# Designing a minibinder for a basic site on a Protochlamydia outer membrane protein

A surface crowded with arginine and lysine poses an awkward chemical problem. These side chains are long, flexible and well hydrated, and a binder must compensate for the water it strips from them. Such a surface, interspersed with histidines and a few hydrophobic residues, forms the site on this target, a Protochlamydia outer membrane protein domain-containing protein from Chlamydiia. All structures and effects described here are predictions, and none rests on a binding measurement.

Target sequence: MKRWLFFLFLSPKLFALYMGNPSAPESLNEGFFFSAENWLAVKAGYQRDWVFDRNMRAVSKLSGRMDGFDFIVDQGVLTLNLIDRIELYGSAGATRFHATHRPRSGVLQEYETHDQFTWGLGLRGTFASWKGASFGIDGAYQRAHPTMKWMTVNGTPVNPRPGTKLSYSEWQVGLGCSYQIDLFIPYIGVKYSNATARFKHLPPDFLKTGRHFKTKNRRKFGMVIGTTLSKGNRFGATVEARLIDEQSITLAAEVKF

Starting 63-residue minibinder: DDYYYDYSDEDYDYLYKLYNYLYDEFYDYYKEEYPWLYDFLGEDDFENFIIDIPDDVINELLG

Here is the predicted structure of the unmutated complex.
Amino acid sequence: MKRWLFFLFLSPKLFALYMGNPSAPESLNEGFFFSAENWLAVKAGYQRDWVFDRNMRAVSKLSGRMDGFDFIVDQGVLTLNLIDRIELYGSAGATRFHATHRPRSGVLQEYETHDQFTWGLGLRGTFASWKGASFGIDGAYQRAHPTMKWMTVNGTPVNPRPGTKLSYSEWQVGLGCSYQIDLFIPYIGVKYSNATARFKHLPPDFLKTGRHFKTKNRRKFGMVIGTTLSKGNRFGATVEARLIDEQSITLAAEVKF
Amino acid sequence: DDYYYDYSDEDYDYLYKLYNYLYDEFYDYYKEEYPWLYDFLGEDDFENFIIDIPDDVINELLG
């Protein structure tokens, strides 16, 4: 076996979910403790994601197809804002997944995980601003390994064994444009994402796809639309929808210190 | 495009046994030959890495 082929599988994979407003680094320009003169500021926030369909497909030809893959994420977010242009952020919270899978004709398998820990990291930059318009880039990474709560085969319950779990990872890069209209900052964007879900330690009744199987997002490119309401230059609230590659909505709020 | 196949029950049984065999062989091989990789990644990420290998092999064999 050639050892150098082994290292090709170690390539880093980065993730994202919520893209965010491309003007976010500059849209909150006053904090409780930091002024616009400071090169560094801190923001804290909260976000809730409803991913109604991530549009996943099985990678192996033996694994059949995914009919549905949906999840909810609740996270707190801490952000370092640099010169109102660059942000580095980290998140942590909880997530719950639900999936439906057809490994072969006449078989429908269903999964739901416990609500368990998830974390993410990301960066955001505003690279151009012109007369109320802003252009930005975002890159982010998200990870979760929840254990299975319940599983069914054609509606009949199957007990998960110890260690039956879903390993979910996603990275995303997005480009966006926003326009400020008083307190409202609508935006649009495009994104490229790679989402991977691995189902692991499946019980014997699921061996029609092996003990483990992998899925990936069916479409890499997607569109983003959203808006931010910025109040008092210290608070922002955002609603975002992601389309084409997924069907999801995010509500997010942040405050600058 | 379409990753859904409808093989006979005997063919599925054989192919899943092959998949599980390859997974176990690659898991044992990498854990024995590269224990630093297992220690660095931890069990979950090591499994994620191993899962990719037999999927690629089986997809190549099936065309």

At the start, binder helix 1 runs past target Arg104, Leu62, Arg211 and His212. Helix 3 extends from target Arg143, Lys165, Arg198 and Lys200 to the target segment Val59–Leu62. Residues belong to the binder unless marked as the target's. Each mutant is compared with the parent sequence, meaning the best design up to that point.

## Leu15Met, Tyr23Gln and Leu37Val

The mutant combining Leu15Met, Tyr23Gln and Leu37Val ranks lower and is dropped. In helix 1 of the parent sequence, Leu15 rests against target Leu62 and Tyr23 against target His212, while Leu37 in helix 2 has no consistent partner. The mutant cannot be placed reliably on the target. Losing the ring beside the histidine may matter, but the three effects cannot be separated.

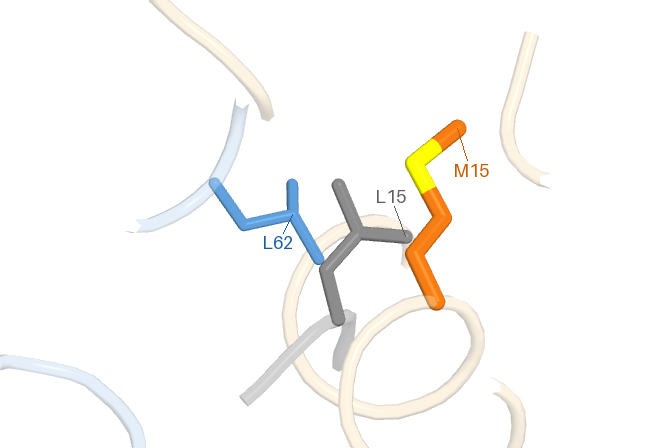
Leu15Met beside target Leu62, with the old side chain in gray, the new one in orange and the target in blue. Here and below, any dashes link polar atoms that lie close in one sampled model; the text goes by what most predictions agree on, which may be fewer bonds.

## Asp52Trp and Gly63Glu

Asp52Trp with Gly63Glu is predicted to be damaging, so the parent sequence stays. Asp52 in helix 3 forms salt bridges with target Arg198 and Lys214, and the backbone of the terminal Gly63 hydrogen-bonds to target Lys61. The mutant's binding position is uncertain, though a plausible cost is that bulky, neutral tryptophan cannot balance those positive charges.

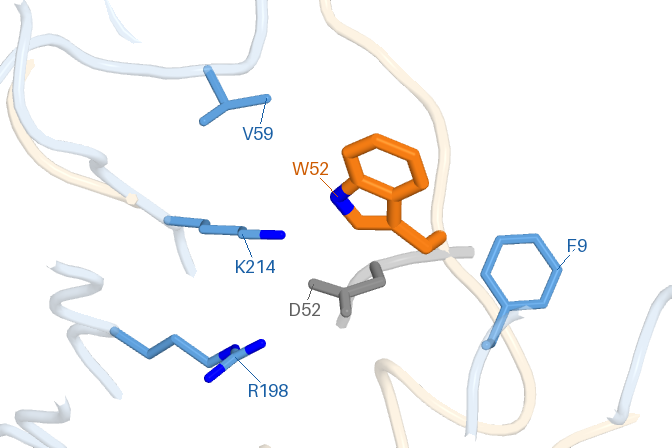
Asp52Trp, overlaid on the earlier design's pose, near target Val59, Arg198 and Lys214.

## Tyr4Met and Tyr16Arg

Tyr4Met and Tyr16Arg are predicted to be tolerated, with no gain, and are not kept. In the N-terminal loop, position 4 shifts from target Arg104 and Ser105 to target Arg102 and Arg104. Tyr16 lies against target Leu62, Lys208 and Thr209 and hydrogen-bonds to the backbone there, whereas Arg16 touches target Leu207 and bonds to its backbone. The new contacts may roughly offset the old.

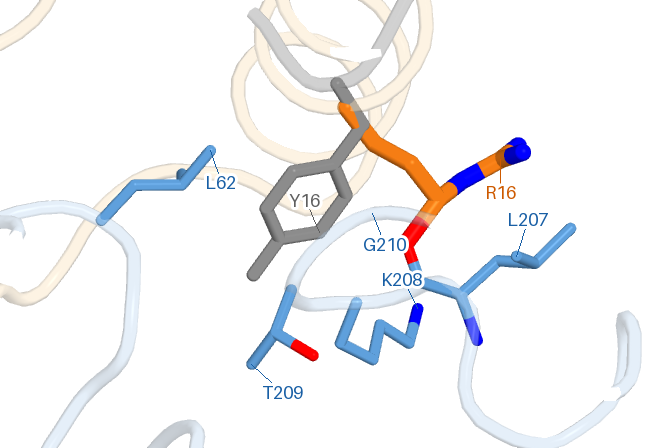
Tyr16Arg with target Leu62 and Leu207–Gly210.

## Asn20Asp and Asp55Thr

With Asn20Asp and Asp55Thr, predicted binding is much stronger, and both enter the parent sequence. Asn20 in helix 1 already hydrogen-bonds to the backbone of target Arg211. Aspartate, nearly identical in shape, keeps that bond and adds a salt bridge to the arginine, along with a bond from its own backbone.

In helix 3, Asp55 only grazes target Ser60 and Lys214, while Thr55 settles against target Val59 and Ser60, where its methyl group may suit the valine. Elsewhere, Asp13 gains a salt bridge to target Arg104. Either substitution, or both, could account for the improvement.

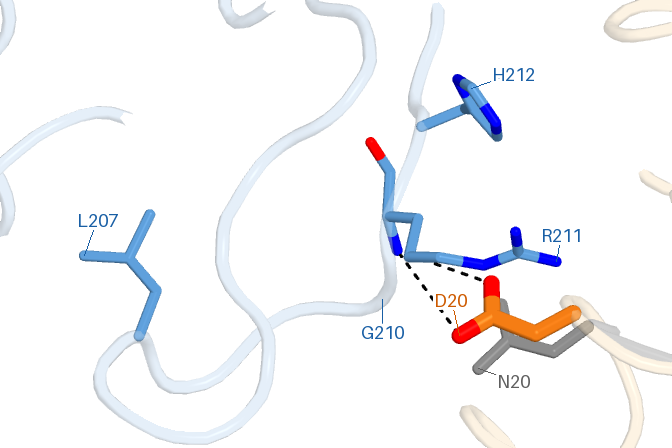
Asn20Asp beside target Gly210, Arg211 and His212.

## Asp13Lys and Tyr34Phe

The predicted effect of Asp13Lys with Tyr34Phe is strongly negative, and the pair is discarded. Lysine puts a positive charge where Asp13 pairs with target Arg104, and the loop residue Tyr34 has no lasting contact to lose. No dependable model of the complex emerges, so repulsion from the arginine is a likely but unconfirmed cause.

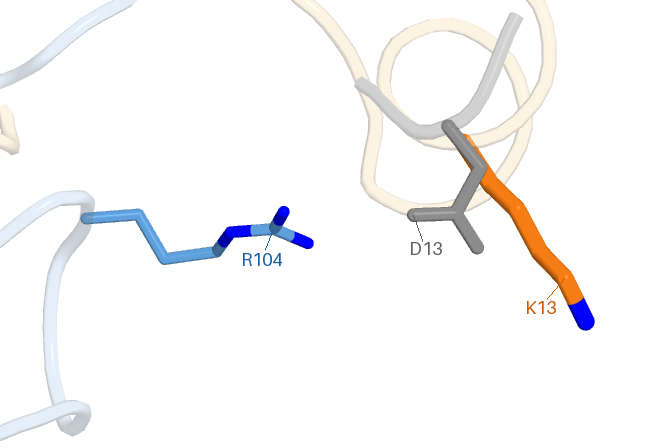
Asp13Lys, overlaid on the earlier design's pose, with target Arg104.

## Asp1Tyr and Tyr12Ile

Asp1Tyr with Tyr12Ile ranks lower and is set aside. Tyrosine at the N-terminus gives up the salt bridge between Asp1 and target Arg218 and finds no steady replacement. Ile12 still touches target Arg104, but lacks the aromatic face that can stack with an arginine. Either change could outweigh the contacts gained by Tyr3 with target Lys61 and by Leu37 with target Phe6.

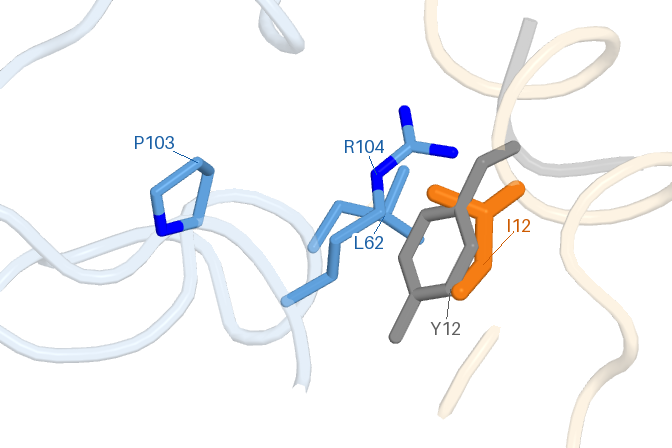
Tyr12Ile near target Leu62, Pro103 and Arg104.

## Tyr34Phe, Ile50Val and Pro54Ala

Together, Tyr34Phe, Ile50Val and Pro54Ala are predicted to be advantageous, and all are carried forward. None of these positions consistently touches the target, before or after. Asn59 gains a hydrogen bond to target Ser60, but Asn48, Thr55 and Ile58 lose interactions, so the contacts do not explain the result. Replacing proline with alanine may steady helix 3. The presence of Tyr34Phe here also points to Asp13Lys as the trouble in the earlier pair.

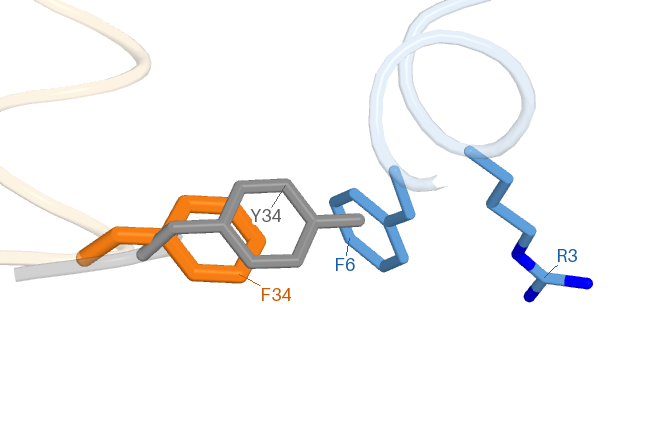
Tyr34Phe with target Arg3 and Phe6.

## Asp13Gly, Asn48Met and Ile58Met

Predicted binding is much weaker with Asp13Gly, Asn48Met and Ile58Met, and none is retained. Glycine removes the salt bridge to target Arg104 and may loosen helix 1. In helix 3, Asn48 hydrogen-bonds to target Ser167 and Lys200, whereas Met48 merely lies against target His145, Ser167 and Arg198. Met58 makes fuller contact with target Leu62 than isoleucine does, but the added packing apparently fails to repay the lost polar interactions.

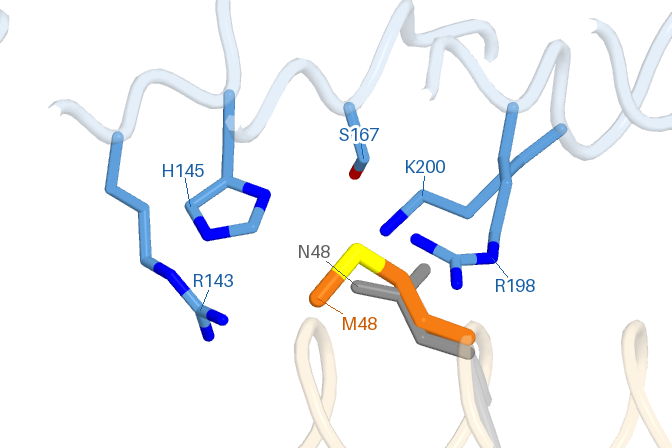
Asn48Met among target His145, Ser167, Arg198 and Lys200.

## Asp45Glu, Ile51Tyr and Thr55Phe

Asp45Glu, Ile51Tyr and Thr55Phe have a negative predicted effect, leaving the parent sequence unchanged. Glu45 preserves the salt bridge to target Arg143. Ile51 sits among target Arg198, Lys200 and His212, but the larger tyrosine lies along target His212–Lys214, and Phe55 meets target Ser60 in place of target Val59. Tyr19 and Tyr23 both lose target His212, and Asn48 loses its bond to target Ser167, suggesting that the new rings on helix 3 disturb the surrounding fit.

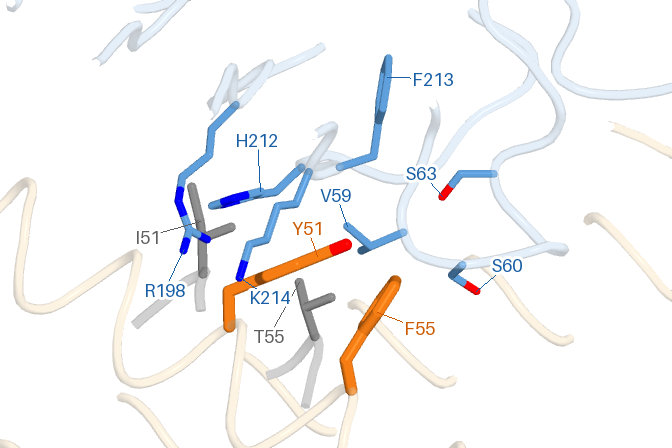
Ile51Tyr and Thr55Phe with target Val59, Ser60, Arg198 and His212–Lys214.

## Ile51Lys and Asp52Leu

The Ile51Lys and Asp52Leu mutant ranks far lower and is rejected. Its position on the target is unresolved, so any explanation rests on the old contacts. Lysine would bring positive charge beside target Arg198 and Lys200, just as leucine removes the carboxylate bridging target Arg198 and Lys214. Both probably worsen the charge match.

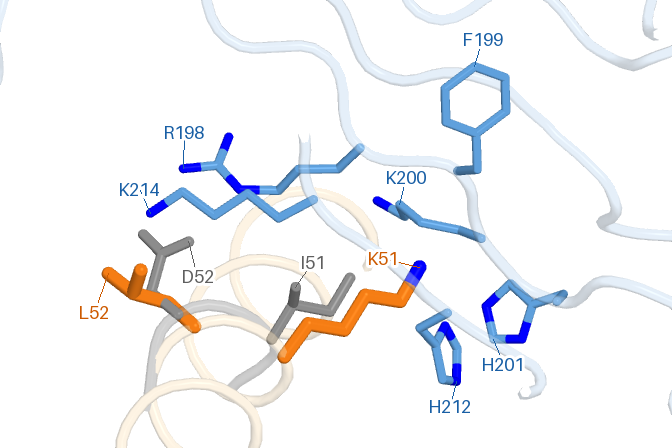
Ile51Lys and Asp52Leu, overlaid on the earlier design's pose, near target Arg198, Lys200, His212 and Lys214.

## Tyr12Asp and Tyr29Asp

Tyr12Asp with Tyr29Asp is predicted to be severely damaging and is not adopted. Asp12 gains a salt bridge to target Arg104 but loses the tyrosine's contact with target Leu62, and Tyr16, Asp20 and Glu47 also shed interactions. Position 29, later in helix 1, has no regular target partner in either form, so any cost there may arise within the binder's fold. An extra salt bridge does not guarantee a better prediction.

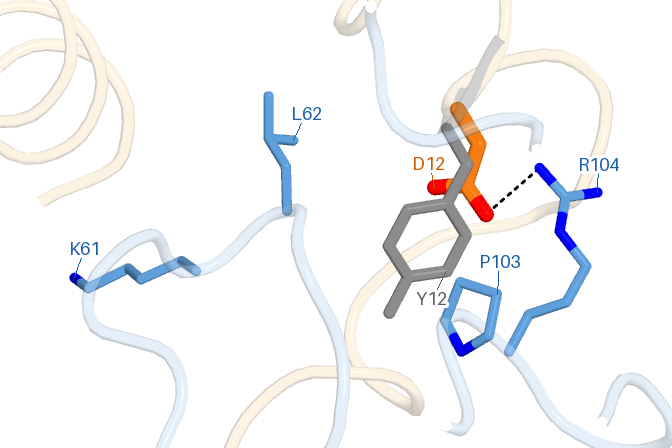
Tyr12Asp near target Lys61, Leu62, Pro103 and Arg104.

## Tyr30Phe and Leu62Lys

The predicted effect of Tyr30Phe and Leu62Lys is neutral, and the parent sequence stands. Position 30 in helix 1 makes no persistent target contact with or without its hydroxyl. The binder's Leu62, at the end of helix 3, only brushes the target's Leu62, and lysine loses even that. There seems to be little at stake at either position.

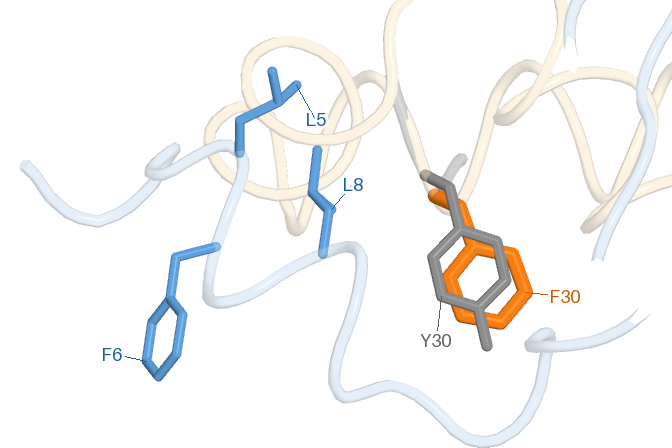
Tyr30Phe with target Leu5, Phe6 and Leu8.

## Asp13Glu, Ile53Phe and Asn59Tyr

Asp13Glu, Ile53Phe and Asn59Tyr leave the ranking about level and are not carried forward. Unlike glycine, glutamate at position 13 maintains the salt bridge to target Arg104, consistent with charge mattering more than length. Position 53 remains outside the interface. Tyr59 gives up the hydrogen bond to target Ser60 and only skims target Val59. Elsewhere, Tyr4 gains a bond to the backbone of target Arg102 as Tyr16 loses its bond to that of target Leu62.

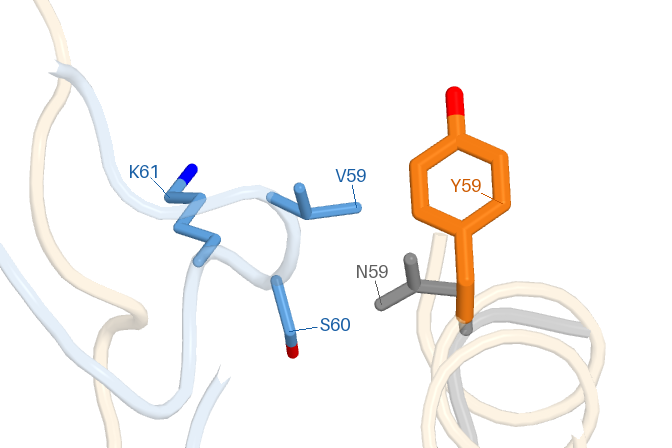
Asn59Tyr beside target Val59, Ser60 and Lys61.

## Asp24Tyr and Asn48Glu

Predicted binding is weaker for Asp24Tyr with Asn48Glu, so neither is kept. Tyr24 in helix 1 still touches target Arg211 but cannot form the aspartate's salt bridge. Glu48 gains salt bridges to target Arg143 and Arg198 and keeps the bond to target Ser167, yet both it and the Asp44 backbone lose hydrogen bonds to target Lys200. The losses around target Arg211 and Lys200 may exceed the value of the new charge pairs.

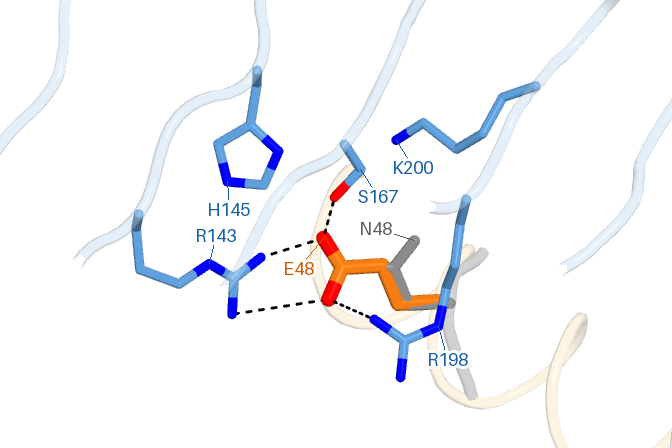
Asn48Glu among target Arg143, Ser167, Arg198 and Lys200.

## Asp6Ser and Tyr29Ile

Asp6Ser with Tyr29Ile ranks much lower and is dropped. Neither the loop residue Asp6 nor Tyr29 steadily touches the target in the parent sequence, and the mutant has no reliable bound arrangement, so contacts offer no explanation. Both mutants that replace Tyr29 fare very poorly, hinting at a structural role, although each carries another substitution.

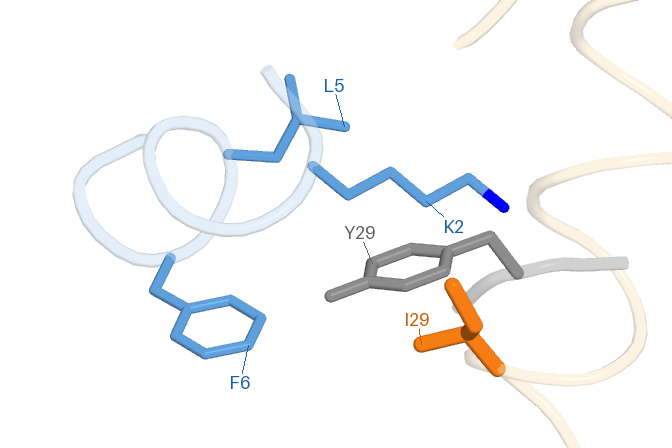
Tyr29Ile, overlaid on the earlier design's pose, with target Lys2, Leu5 and Phe6.

## Tyr4Glu and Asn59Val

Tyr4Glu and Asn59Val have a positive predicted effect, and both are adopted. The binder's new Val59 trades the hydrogen bond to target Ser60 for packing that spans target Val59 and Ser60, a reasonable setting for a compact nonpolar group. Position 4 has no stable contact before or after, though glutamate may add general attraction to the basic site. Its neighbour Tyr3 gains hydrogen bonds to target Arg57 and the backbone of target Ala58. The benefit could come from either end of the binder.

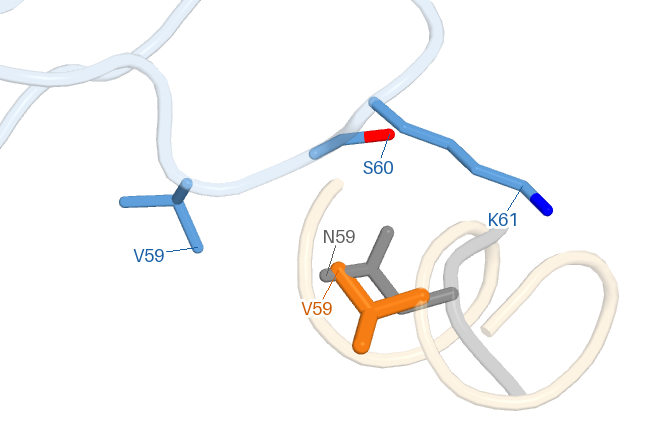
Asn59Val beside target Val59, Ser60 and Lys61.

## The resulting design

The best design carries Tyr4Glu, Asn20Asp, Tyr34Phe, Ile50Val, Pro54Ala, Asp55Thr and Asn59Val. It ranks far higher than the start, and its interface is predicted with confidence.

Final sequence: DDYEYDYSDEDYDYLYKLYDYLYDEFYDYYKEEFPWLYDFLGEDDFENFVIDIATDVIVELLG

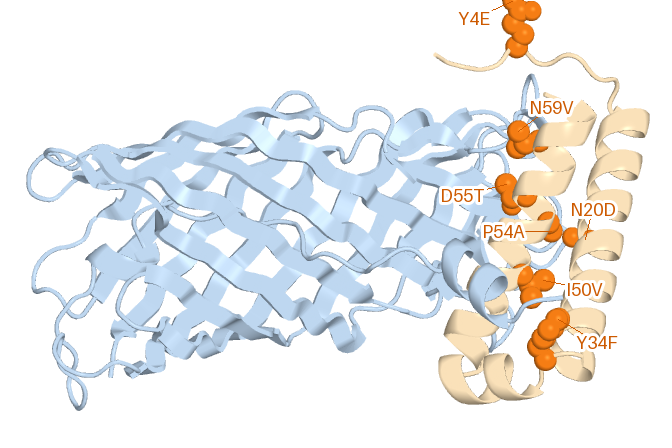
The whole final complex, with the target in pale blue, the binder in pale orange and side chains that differ from the start as orange spheres.

## What this target wants from a binder

The predictions favor carboxylates placed against particular basic residues. On helix 1, Asp9 and an acidic residue at 13 meet target Arg104, while Asp20 and Asp24 meet target Arg211. On helix 3, Asp44, Asp45, Glu47 and Asp52 cover target Arg143, Lys165, Arg198, Lys200 and Lys214, with neutral Asn48 hydrogen-bonding among them.

Between the charges, the favored design sets Tyr12, Leu15 and Tyr16 around target Leu62, and Tyr19, Tyr23 and Ile51 around target His212. Compact threonine and valine at positions 55 and 59 face target Val59.

Because substitutions come in groups, advice on single positions is inferred. The predictions argue against positive charge at 13 or 51, removing the acids at 13, 24 or 52, and bulky rings at 51, 52 or 55. They also discourage replacing Tyr12 or Asn48, even to gain a salt bridge, and favor keeping Tyr29 despite its lack of a steady target contact.